Mutating a minibinder against a bacterial flavodoxin family protein

The target, a bacterial flavodoxin family protein: MNIVTILGGPRTDGNTDRLLDWTERALKDWRHKVTRINLAEFSINGCKSCFACAESADEPGCVLSDDGPSVFAKMVEADAILYATPLYMWGYAAQLKALLDRSICLVRGHGGPEYRSFVDGKPAALLVSCAGPDDGNADLIRSSFPRFADYTRLDNRGVFVFPHCTDVNMLPNSHGSESRELARALTE

The starting design, a minibinder of 64 residues: MTEFEKLLNDLMFGDDLSPEERAESARKLIAILRAGEGYSEFDREEAEIILESREEEFAEELAQ

In silico complex, binder last:
């Protein structure tokens, strides 16, 4: 498979990056190709709610002159999509949230008989790192991602929460098992 | 977490392990594989892929 991985958050050297790298190693060992997108290195503004994208028949067609259109093109070309985010304020990091809001450009005809998505049926998963425990902190993002996947017609393969991420150089060995399970779930 | 899983994670994600520590984990992993129990079919397949892709690194351990 050709897999696009999308790192949200302000940094490219933190816990979320390391866990995404572990997951990518597992994917590559199974001979998948991985294209990494670090959103902190891209200029992606929030959605302007202009609906100009809806007039494009055969591409996402966002008219904003930032890096959003190039990211969506890579997502449409990919076989599977892995989103990764630190848990910020019980939700997605701002960089990823901006991309998710703009993902309205991936769908056409919502609520009608010709409803379709440019990413229909693609396996997708969410990797979440958090400093604290899973319990009581990740419940809202676990509820949010399935709604996003349903809306975009992605094949939701799950939300994988990695708790107790405080030192990027001291990630638990057991997080390796969860990274391997994520890679398996995304690609089986 | 099983011992097989710990050893597999050492090979895949143990960036701070020395070459000798990785070789020790590889020896233990290979021994469990040869014993025929203590792992899932998925974990067995993953371990075989890793050992094949790193055959030069673990040539001594694989030959034993």
């Amino acid at each position: 498979m050709n897999i696009v991985t999308i790192l949200g958050g302000p940094r490219t050297d933190g816990n979320t990056d390391r866990l995404l790298d572990w997951t990518e190693r597992a994917l590559k060992d199974w001979r998948h190709k991985v294209t990494r997108i670090n959103l902190a290195e891209f200029s992606i503004n929030g959605c302007k709610s202009c609906f100009a994208c809806a007039e494009s028949a055969d591409e996402p067609g966002c008219v904003l002159s930032d890096d959003g259109p190039s990211v969506f093109a890579k997502m449409v070309e990919a076989d599977a999509i892995l989103y990764a985010t630190p848990l910020y304020m019980w939700g997605y990091a701002a960089q990823l949230k901006a991309l998710l809001d703009r993902s309205i450009c991936l769908v056409r005809g919502h609520g009608g008989p010709e409803y379709r998505s440019f990413v229909d049926g693609k396996p997708a998963a969410l990797l979440v790192s958090c400093a604290g425990p899973d319990d009581g902190n990740a419940d809202l993002i676990r509820s949010s991602f399935p709604r996003f996947a349903d809306y975009t017609r992605l094949d939701n393969r799950g939300v994988f929460v990695f708790p107790h991420c405080t030192d990027v150089n001291m990630l638990p060995n057991s997080h390796g098992s969860e990274s391997r399970e994520l890679a398996r779930a995304l690609t089986e | 977490m099983t011992e097989f899983e710990k050893l597999l994670n050492d090979l895949m994600f143990g960036d701070d392990l020395s070459p000798e520590e990785r070789a020790e984990s590889a020896r233990k992993l290979i021994a469990i594989l040869r014993a025929g129990e203590g792992y899932s079919e998925f974990d067995r397949e993953e371990a075989e892929i890793i050992l094949e892709s790193r055959e030069e690194e673990f040539a001594e351990e694989l030959a034993q």

The site is largely helical and draws on two stretches of the target, one including Trp22, Arg25, Ala26, Asp29 and Trp30, the other Asn173, Ser174, Gly176, Ser177, Arg180 and Arg184. The binder meets it with helix 1, the following loop and helix 3. All structures and outcomes here are model predictions, and experiments might show something different. Each design adds mutations to the reference, the best binder so far, and is compared with it.

1. Lys6, in binder helix 1, hydrogen bonds through its backbone to the target's Asn173. In the computational model, does Lys6Arg tighten or loosen the complex? Result: It tightens the modelled complex, and Arg6 joins the reference. The backbone hydrogen bond remains and the charge is still positive. With no new contact, the interface offers no clear explanation for the gain.

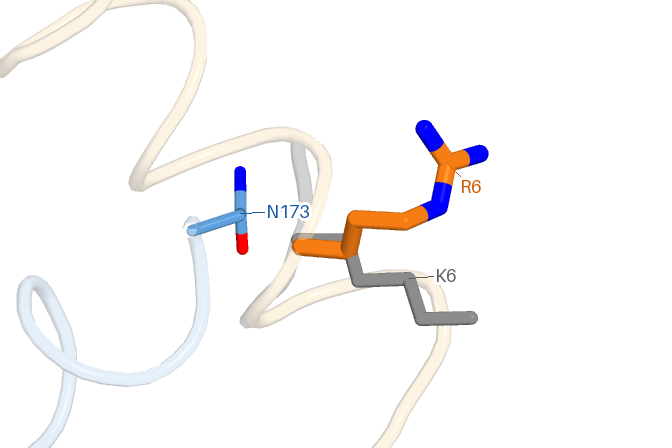
Lys6Arg near the target's Asn173, with the old side chain in gray, the new one in orange and the target in blue. In every panel, a dashed line is a polar contact in that particular model; some don't hold up in repeat predictions, and the text doesn't count them.

2. Glu5, in helix 1, only grazes the target's Ser177 and Arg180, while Phe42, in helix 3, rests against its Trp30 and Arg184. Is Glu5Arg/Phe42Tyr deleterious to predicted binding? Result: Yes, severely, and the reference stands. The model can no longer place the binder reliably. A positive charge near Arg180 could be unwelcome, as could a hydroxyl on the ring, but we cannot separate the two effects.

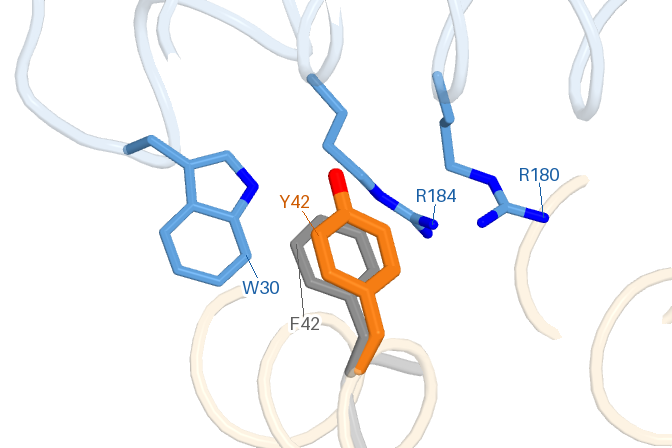
Phe42Tyr, laid onto the earlier design's pose, with the target's Trp30, Arg180 and Arg184.

3. Asp15, in the loop after helix 1, forms a salt bridge with the target's Arg25. In which direction does Asp15Met push predicted binding? Result: Sharply downward, so Asp15 stays. No dependable arrangement of the complex emerges. Methionine is uncharged and cannot form the salt bridge, which probably helps anchor this loop.

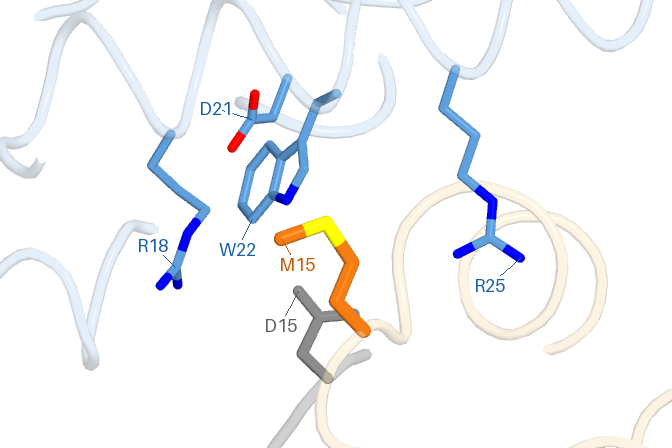
Asp15Met with the target's Arg18, Asp21, Trp22 and Arg25.

4. We return to Glu5, with its slight contact with the target's Ser177 and Arg180. How is the computed favourability of binding affected by Glu5Phe? Result: It goes down steeply, and the mutation is discarded. The binder's position becomes uncertain, which so light a contact hardly explains. Both replacements at position 5 remove a negative charge near Arg180, so the acid may matter even without a salt bridge.

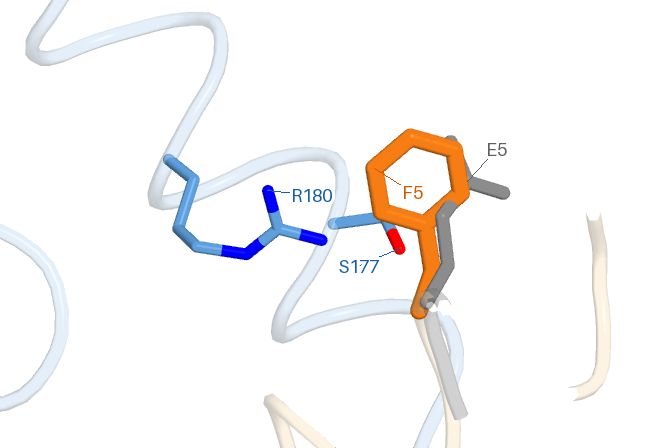
Glu5Phe, laid onto the earlier design's pose, with the target's Ser177 and Arg180.

5. Asp15, the loop's partner for the target's Arg25, now gives way to a large aromatic residue. In the model, does Asp15Trp tighten or loosen the complex? Result: It loosens the modelled complex greatly, and the reference is unchanged. Again the binder finds no convincing placement. Tryptophan can stack against arginine, yet it fares poorly here, as flexible methionine does. The loss of the negative charge is the likely common cause.

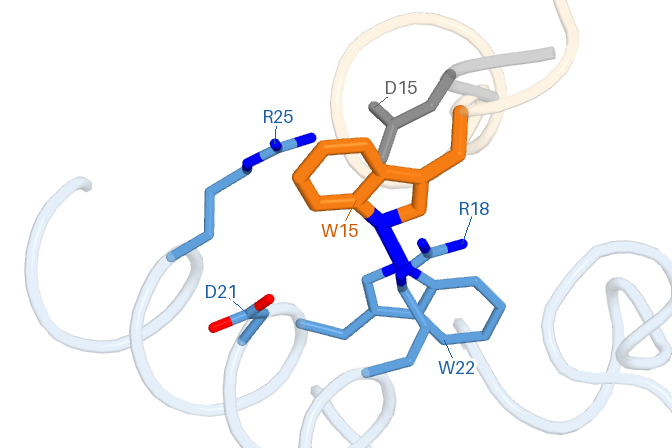
Asp15Trp with the target's Arg18, Asp21, Trp22 and Arg25.

6. Arg54, in helix 3, has no lasting contact with the target. Is Arg54His deleterious to predicted binding? Result: No; it is advantageous, and His54 is carried forward. The histidine makes no stable contact either, though the binder's Asp15 gains a salt bridge with the target's Arg18. Shedding a positive charge may suit an arginine-rich site, but any effect appears to be indirect.

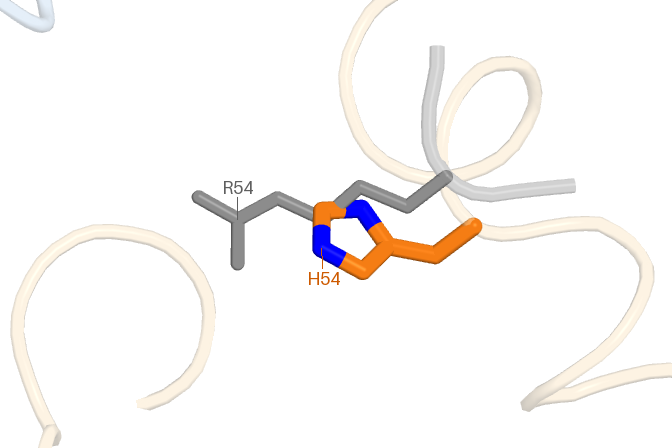
Arg54His, with no target residue close enough to be drawn.

7. Asn9, in helix 1, hydrogen bonds to the target's Asn173, including its backbone, and to Ser177 and Arg180, while lying against Gly176. In which direction does Asn9Asp push predicted binding? Result: Far downward, so Asn9 remains. The model cannot settle on a binding arrangement. Aspartate has nearly the same shape, but the asparagine amide both donates and accepts hydrogen bonds, whereas a carboxylate only accepts. Losing the donor and confining a charge in this snug spot probably outweigh any attraction to Arg180.

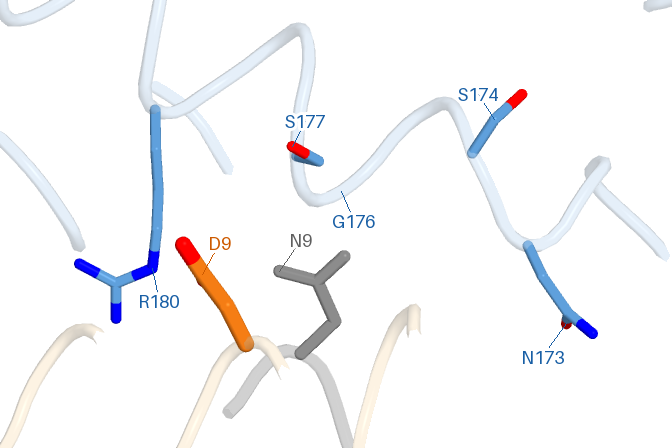
Asn9Asp with the target's Asn173, Ser174, Gly176, Ser177 and Arg180.

8. In helix 3, Phe42 sits by the target's Trp30 and Arg184, and Ile49 lies against its Asp29 and Trp30. How is the computed favourability of binding affected by Phe42Leu/Ile49Leu? Result: It falls a long way, and neither mutation is kept. Leu42 merely brushes Arg184, and Leu49 holds Trp30 but loses Asp29. The binder's Glu45 leaves Trp30, and its Glu46 gains a salt bridge with Arg184 while losing its packing against Arg180. Helix 3 seems to seat differently, suggesting that shape matters as well as hydrophobicity, though neither mutation can be singled out.

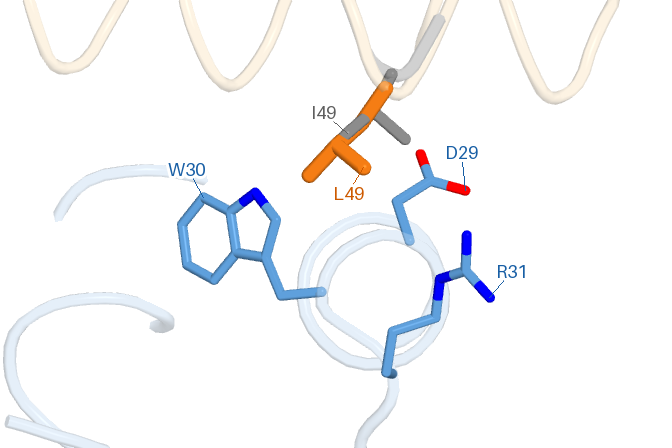
Ile49Leu with the target's Asp29, Trp30 and Arg31.

9. Asp10, in helix 1, hydrogen bonds to the target's Asn173, and Ile50, in helix 3, makes only glancing contact with its Asp29. In the model, does Asp10Glu/Ile50Val tighten or loosen the complex? Result: It tightens the modelled complex, and both mutations enter the reference. Glu10 gives up the hydrogen bond and just skims Asn173, while Val50 stays at the fringe of Asp29. These contacts do not account for the gain. Glutamate suits a helix better than aspartate does, which may help, but neither mutation is tested alone.

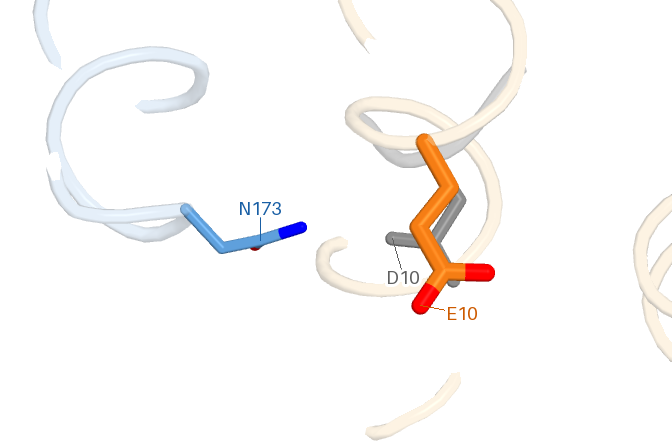
Asp10Glu beside the target's Asn173.

10. In the updated reference, Asn9 still lies against the target's Gly176 and hydrogen bonds to its Asn173, Ser177 and Arg180. With Glu10 now next door, is Asn9Asp deleterious to predicted binding? Result: Yes, strongly so, and the reference holds. Once more the model cannot position the binder with any assurance. The same outcome in two backgrounds supports the inference that this spot needs the neutral amide.

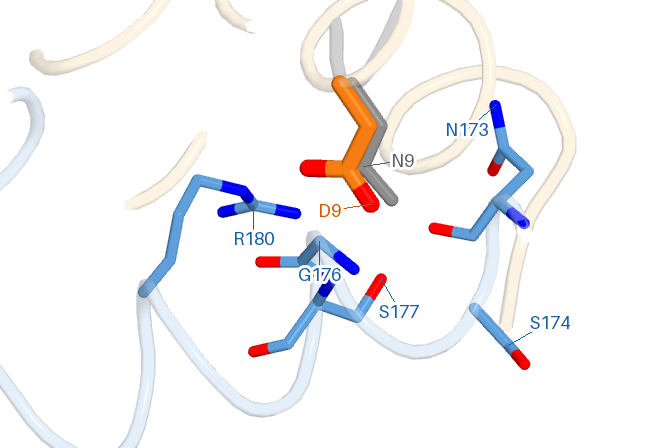
Asn9Asp, laid onto the earlier design's pose, with the target's Asn173, Ser174, Gly176, Ser177 and Arg180.

11. Glu45, in helix 3, leans on the target's Trp30. In which direction does Glu45Leu push predicted binding? Result: Nowhere; it stays about where it is, and the reference keeps Glu45. Leucine touches the same ring. The hydrocarbon portion of glutamate probably already supplies what this contact needs, so a more hydrophobic side chain adds little.

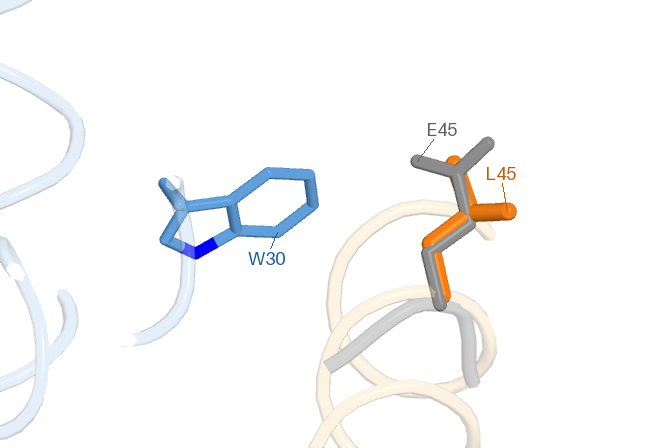
Glu45Leu beside the target's Trp30.

12. Phe13, in helix 1, nestles among the target's Trp22, Arg25, Gly176 and Arg180. How is the computed favourability of binding affected by Phe13Arg? Result: It drops sharply, so Phe13 stays. The model offers no trustworthy arrangement of the two chains. A nonpolar ring can lie against tryptophan and along arginine side chains, whereas the mutation probably sacrifices that fit and brings a positive charge between two others.

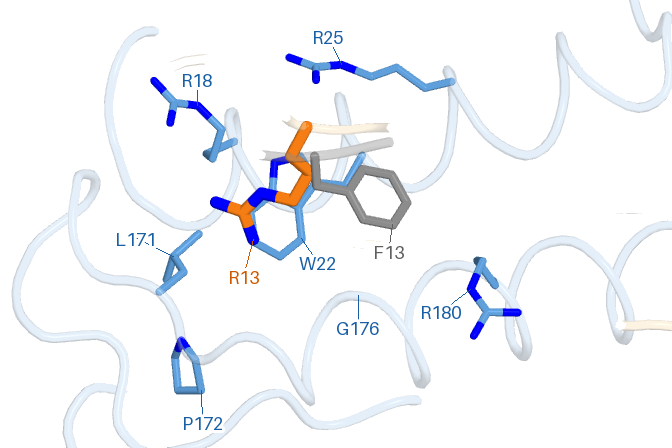
Phe13Arg, laid onto the earlier design's pose, with target residues including Trp22, Arg25, Gly176 and Arg180.

13. Ser53, in helix 3, makes no consistent contact with the target. In the model, does Ser53Asp tighten or loosen the complex? Result: It tightens the modelled complex, and Asp53 becomes part of the reference. The new carboxylate forms a salt bridge with Arg31, in a loop of the target. It also comes close to the target's negative Asp29, but the attraction apparently outweighs that repulsion.

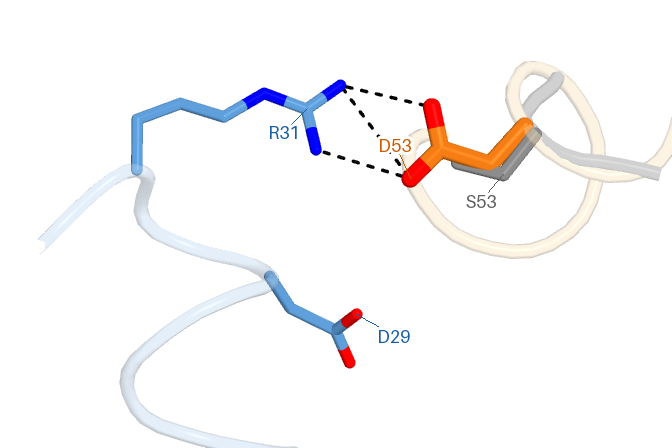
Ser53Asp with the target's Asp29 and Arg31.

14. Met12, in helix 1, contacts the target's Ala26 and Arg180 and hydrogen bonds through its backbone to Arg25. Glu46, in helix 3, lies against the target's Trp30 and Arg180 and forms a salt bridge with the latter, though it sits near the like-charged Asp29. Is Met12Gln/Glu46Ile deleterious to predicted binding? Result: Yes, heavily, and both mutations are dropped. Gln12 keeps the backbone bond and adds hydrogen bonds to Asp29 and Arg180, but loses methionine's packing. Ile46 still touches Trp30 and Arg180, without the salt bridge. The binder's Phe13 also slips off Arg180, and its Ile49 off Trp30. The new hydrogen bonds seemingly cannot repay these losses, though we cannot say which mutation costs more.

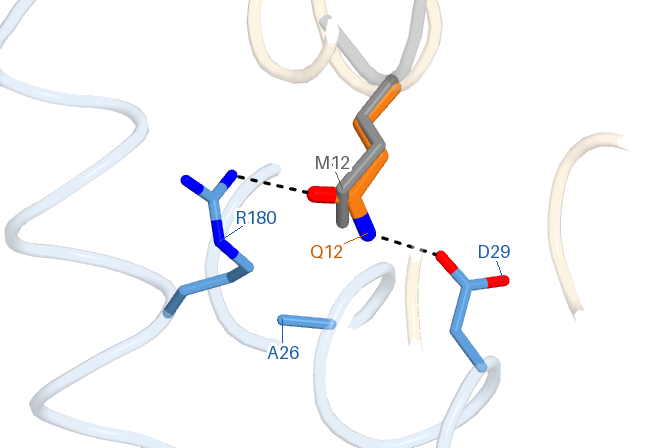
Met12Gln with the target's Ala26, Asp29 and Arg180.

15. Leu8, in helix 1, rests on the target's Arg180, and Ile49, in helix 3, on its Asp29 and Trp30. In which direction does Leu8Pro/Ile49Leu push predicted binding? Result: Steeply downward, leaving the reference as it is. The binder has no well-defined placement. Proline lacks a backbone NH and may distort the helix right beside Asn9. However, Leu49 also appears in design 8 and is never tested alone, so it may share the blame.

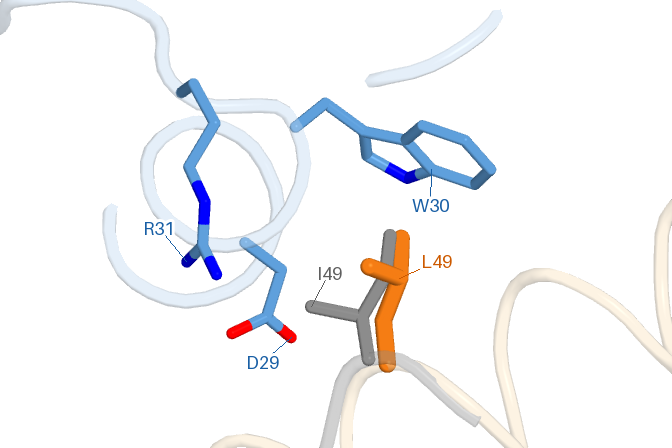
Ile49Leu, laid onto the earlier design's pose, with the target's Asp29, Trp30 and Arg31.

16. Phe13, set among the target's Trp22, Arg25, Gly176 and Arg180, now gains just a hydroxyl. How is the computed favourability of binding affected by Phe13Tyr? Result: It goes down markedly, and phenylalanine is retained. Tyr13 hydrogen bonds to the backbone of Trp22 and keeps its other neighbours apart from Arg180. The binder's Asp15 switches its salt bridge from the target's Arg25 to Arg18, Met12 loses the target's Ala26, and Glu46 loses its Trp30. Making room for the hydroxyl seems to shift the whole interface. Taken with Phe13Arg, this suggests a pocket that resists a longer side chain with a polar tip.

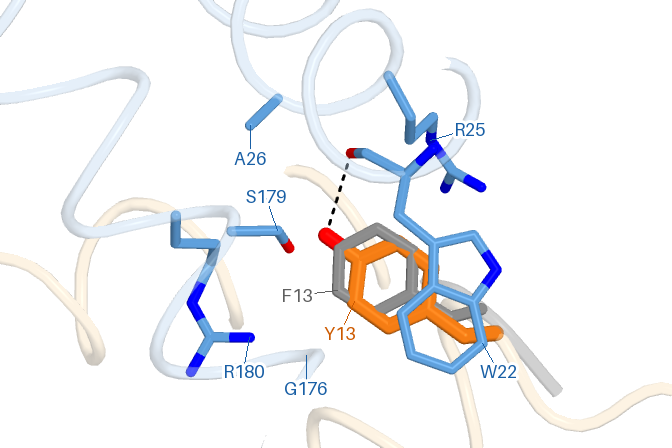
Phe13Tyr with the target's Trp22, Arg25, Ala26, Gly176, Ser179 and Arg180.

17. Ile49, in helix 3, lies across the target's Asp29 and Trp30. In the model, does Ile49Ala tighten or loosen the complex? Result: It loosens the modelled complex greatly, so Ile49 stays. Alanine scarcely reaches Asp29 and loses Trp30 altogether. This single mutation suggests that the bulk of isoleucine against the tryptophan ring is an important support for helix 3.

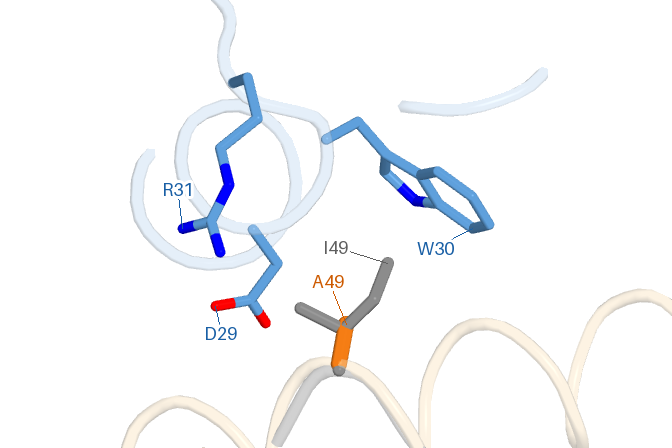
Ile49Ala with the target's Asp29, Trp30 and Arg31.

The best overall is design 13, which carries Lys6Arg/Asp10Glu/Ile50Val/Ser53Asp/Arg54His. It is predicted to bind far better than the start, and the model is confident of its interface.

Its sequence: MTEFERLLNELMFGDDLSPEERAESARKLIAILRAGEGYSEFDREEAEIVLEDHEEEFAEELAQ

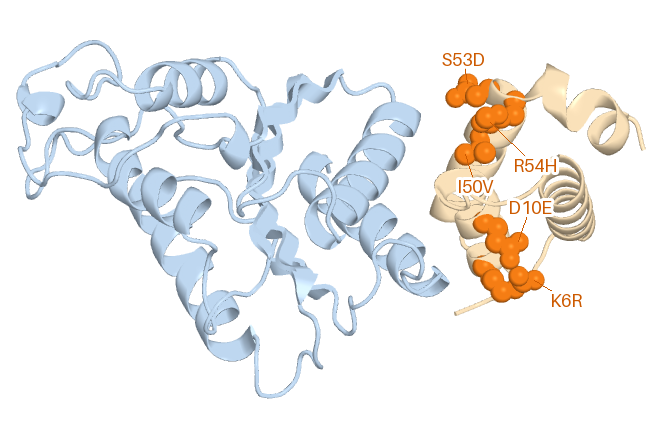
The final complex, with the target in pale blue, the binder in pale orange and the side chains that differ from the start as orange spheres.

What, then, does this target want from a binder? In helix 1, the predictions favor a neutral amide at position 9, hydrogen bonding to the target's Asn173, Ser177 and Arg180, and a plain phenyl ring at position 13, among its Trp22, Arg25 and Gly176. They favor acids facing the target's arginines, with Asp15 paired to Arg25 and Asp53 to Arg31, and they favor keeping Glu5 near Arg180. In helix 3, they call for hydrophobic bulk at position 49 against the target's Trp30, while position 45 accepts either glutamate or leucine.

The binder's Leu8, Met12, Phe42 and Glu46 also line the interface and seem worth keeping, although each is changed only alongside another mutation. Its Asp43, which forms a salt bridge with the target's Arg180, is untested. The predictions argue against a charge at position 9, a longer polar side chain at 13, removing the acid at 5 or 15, and shrinking the side chain at 49. The modelled gains all come from the margins of the interface or beyond, with its central contacts left intact.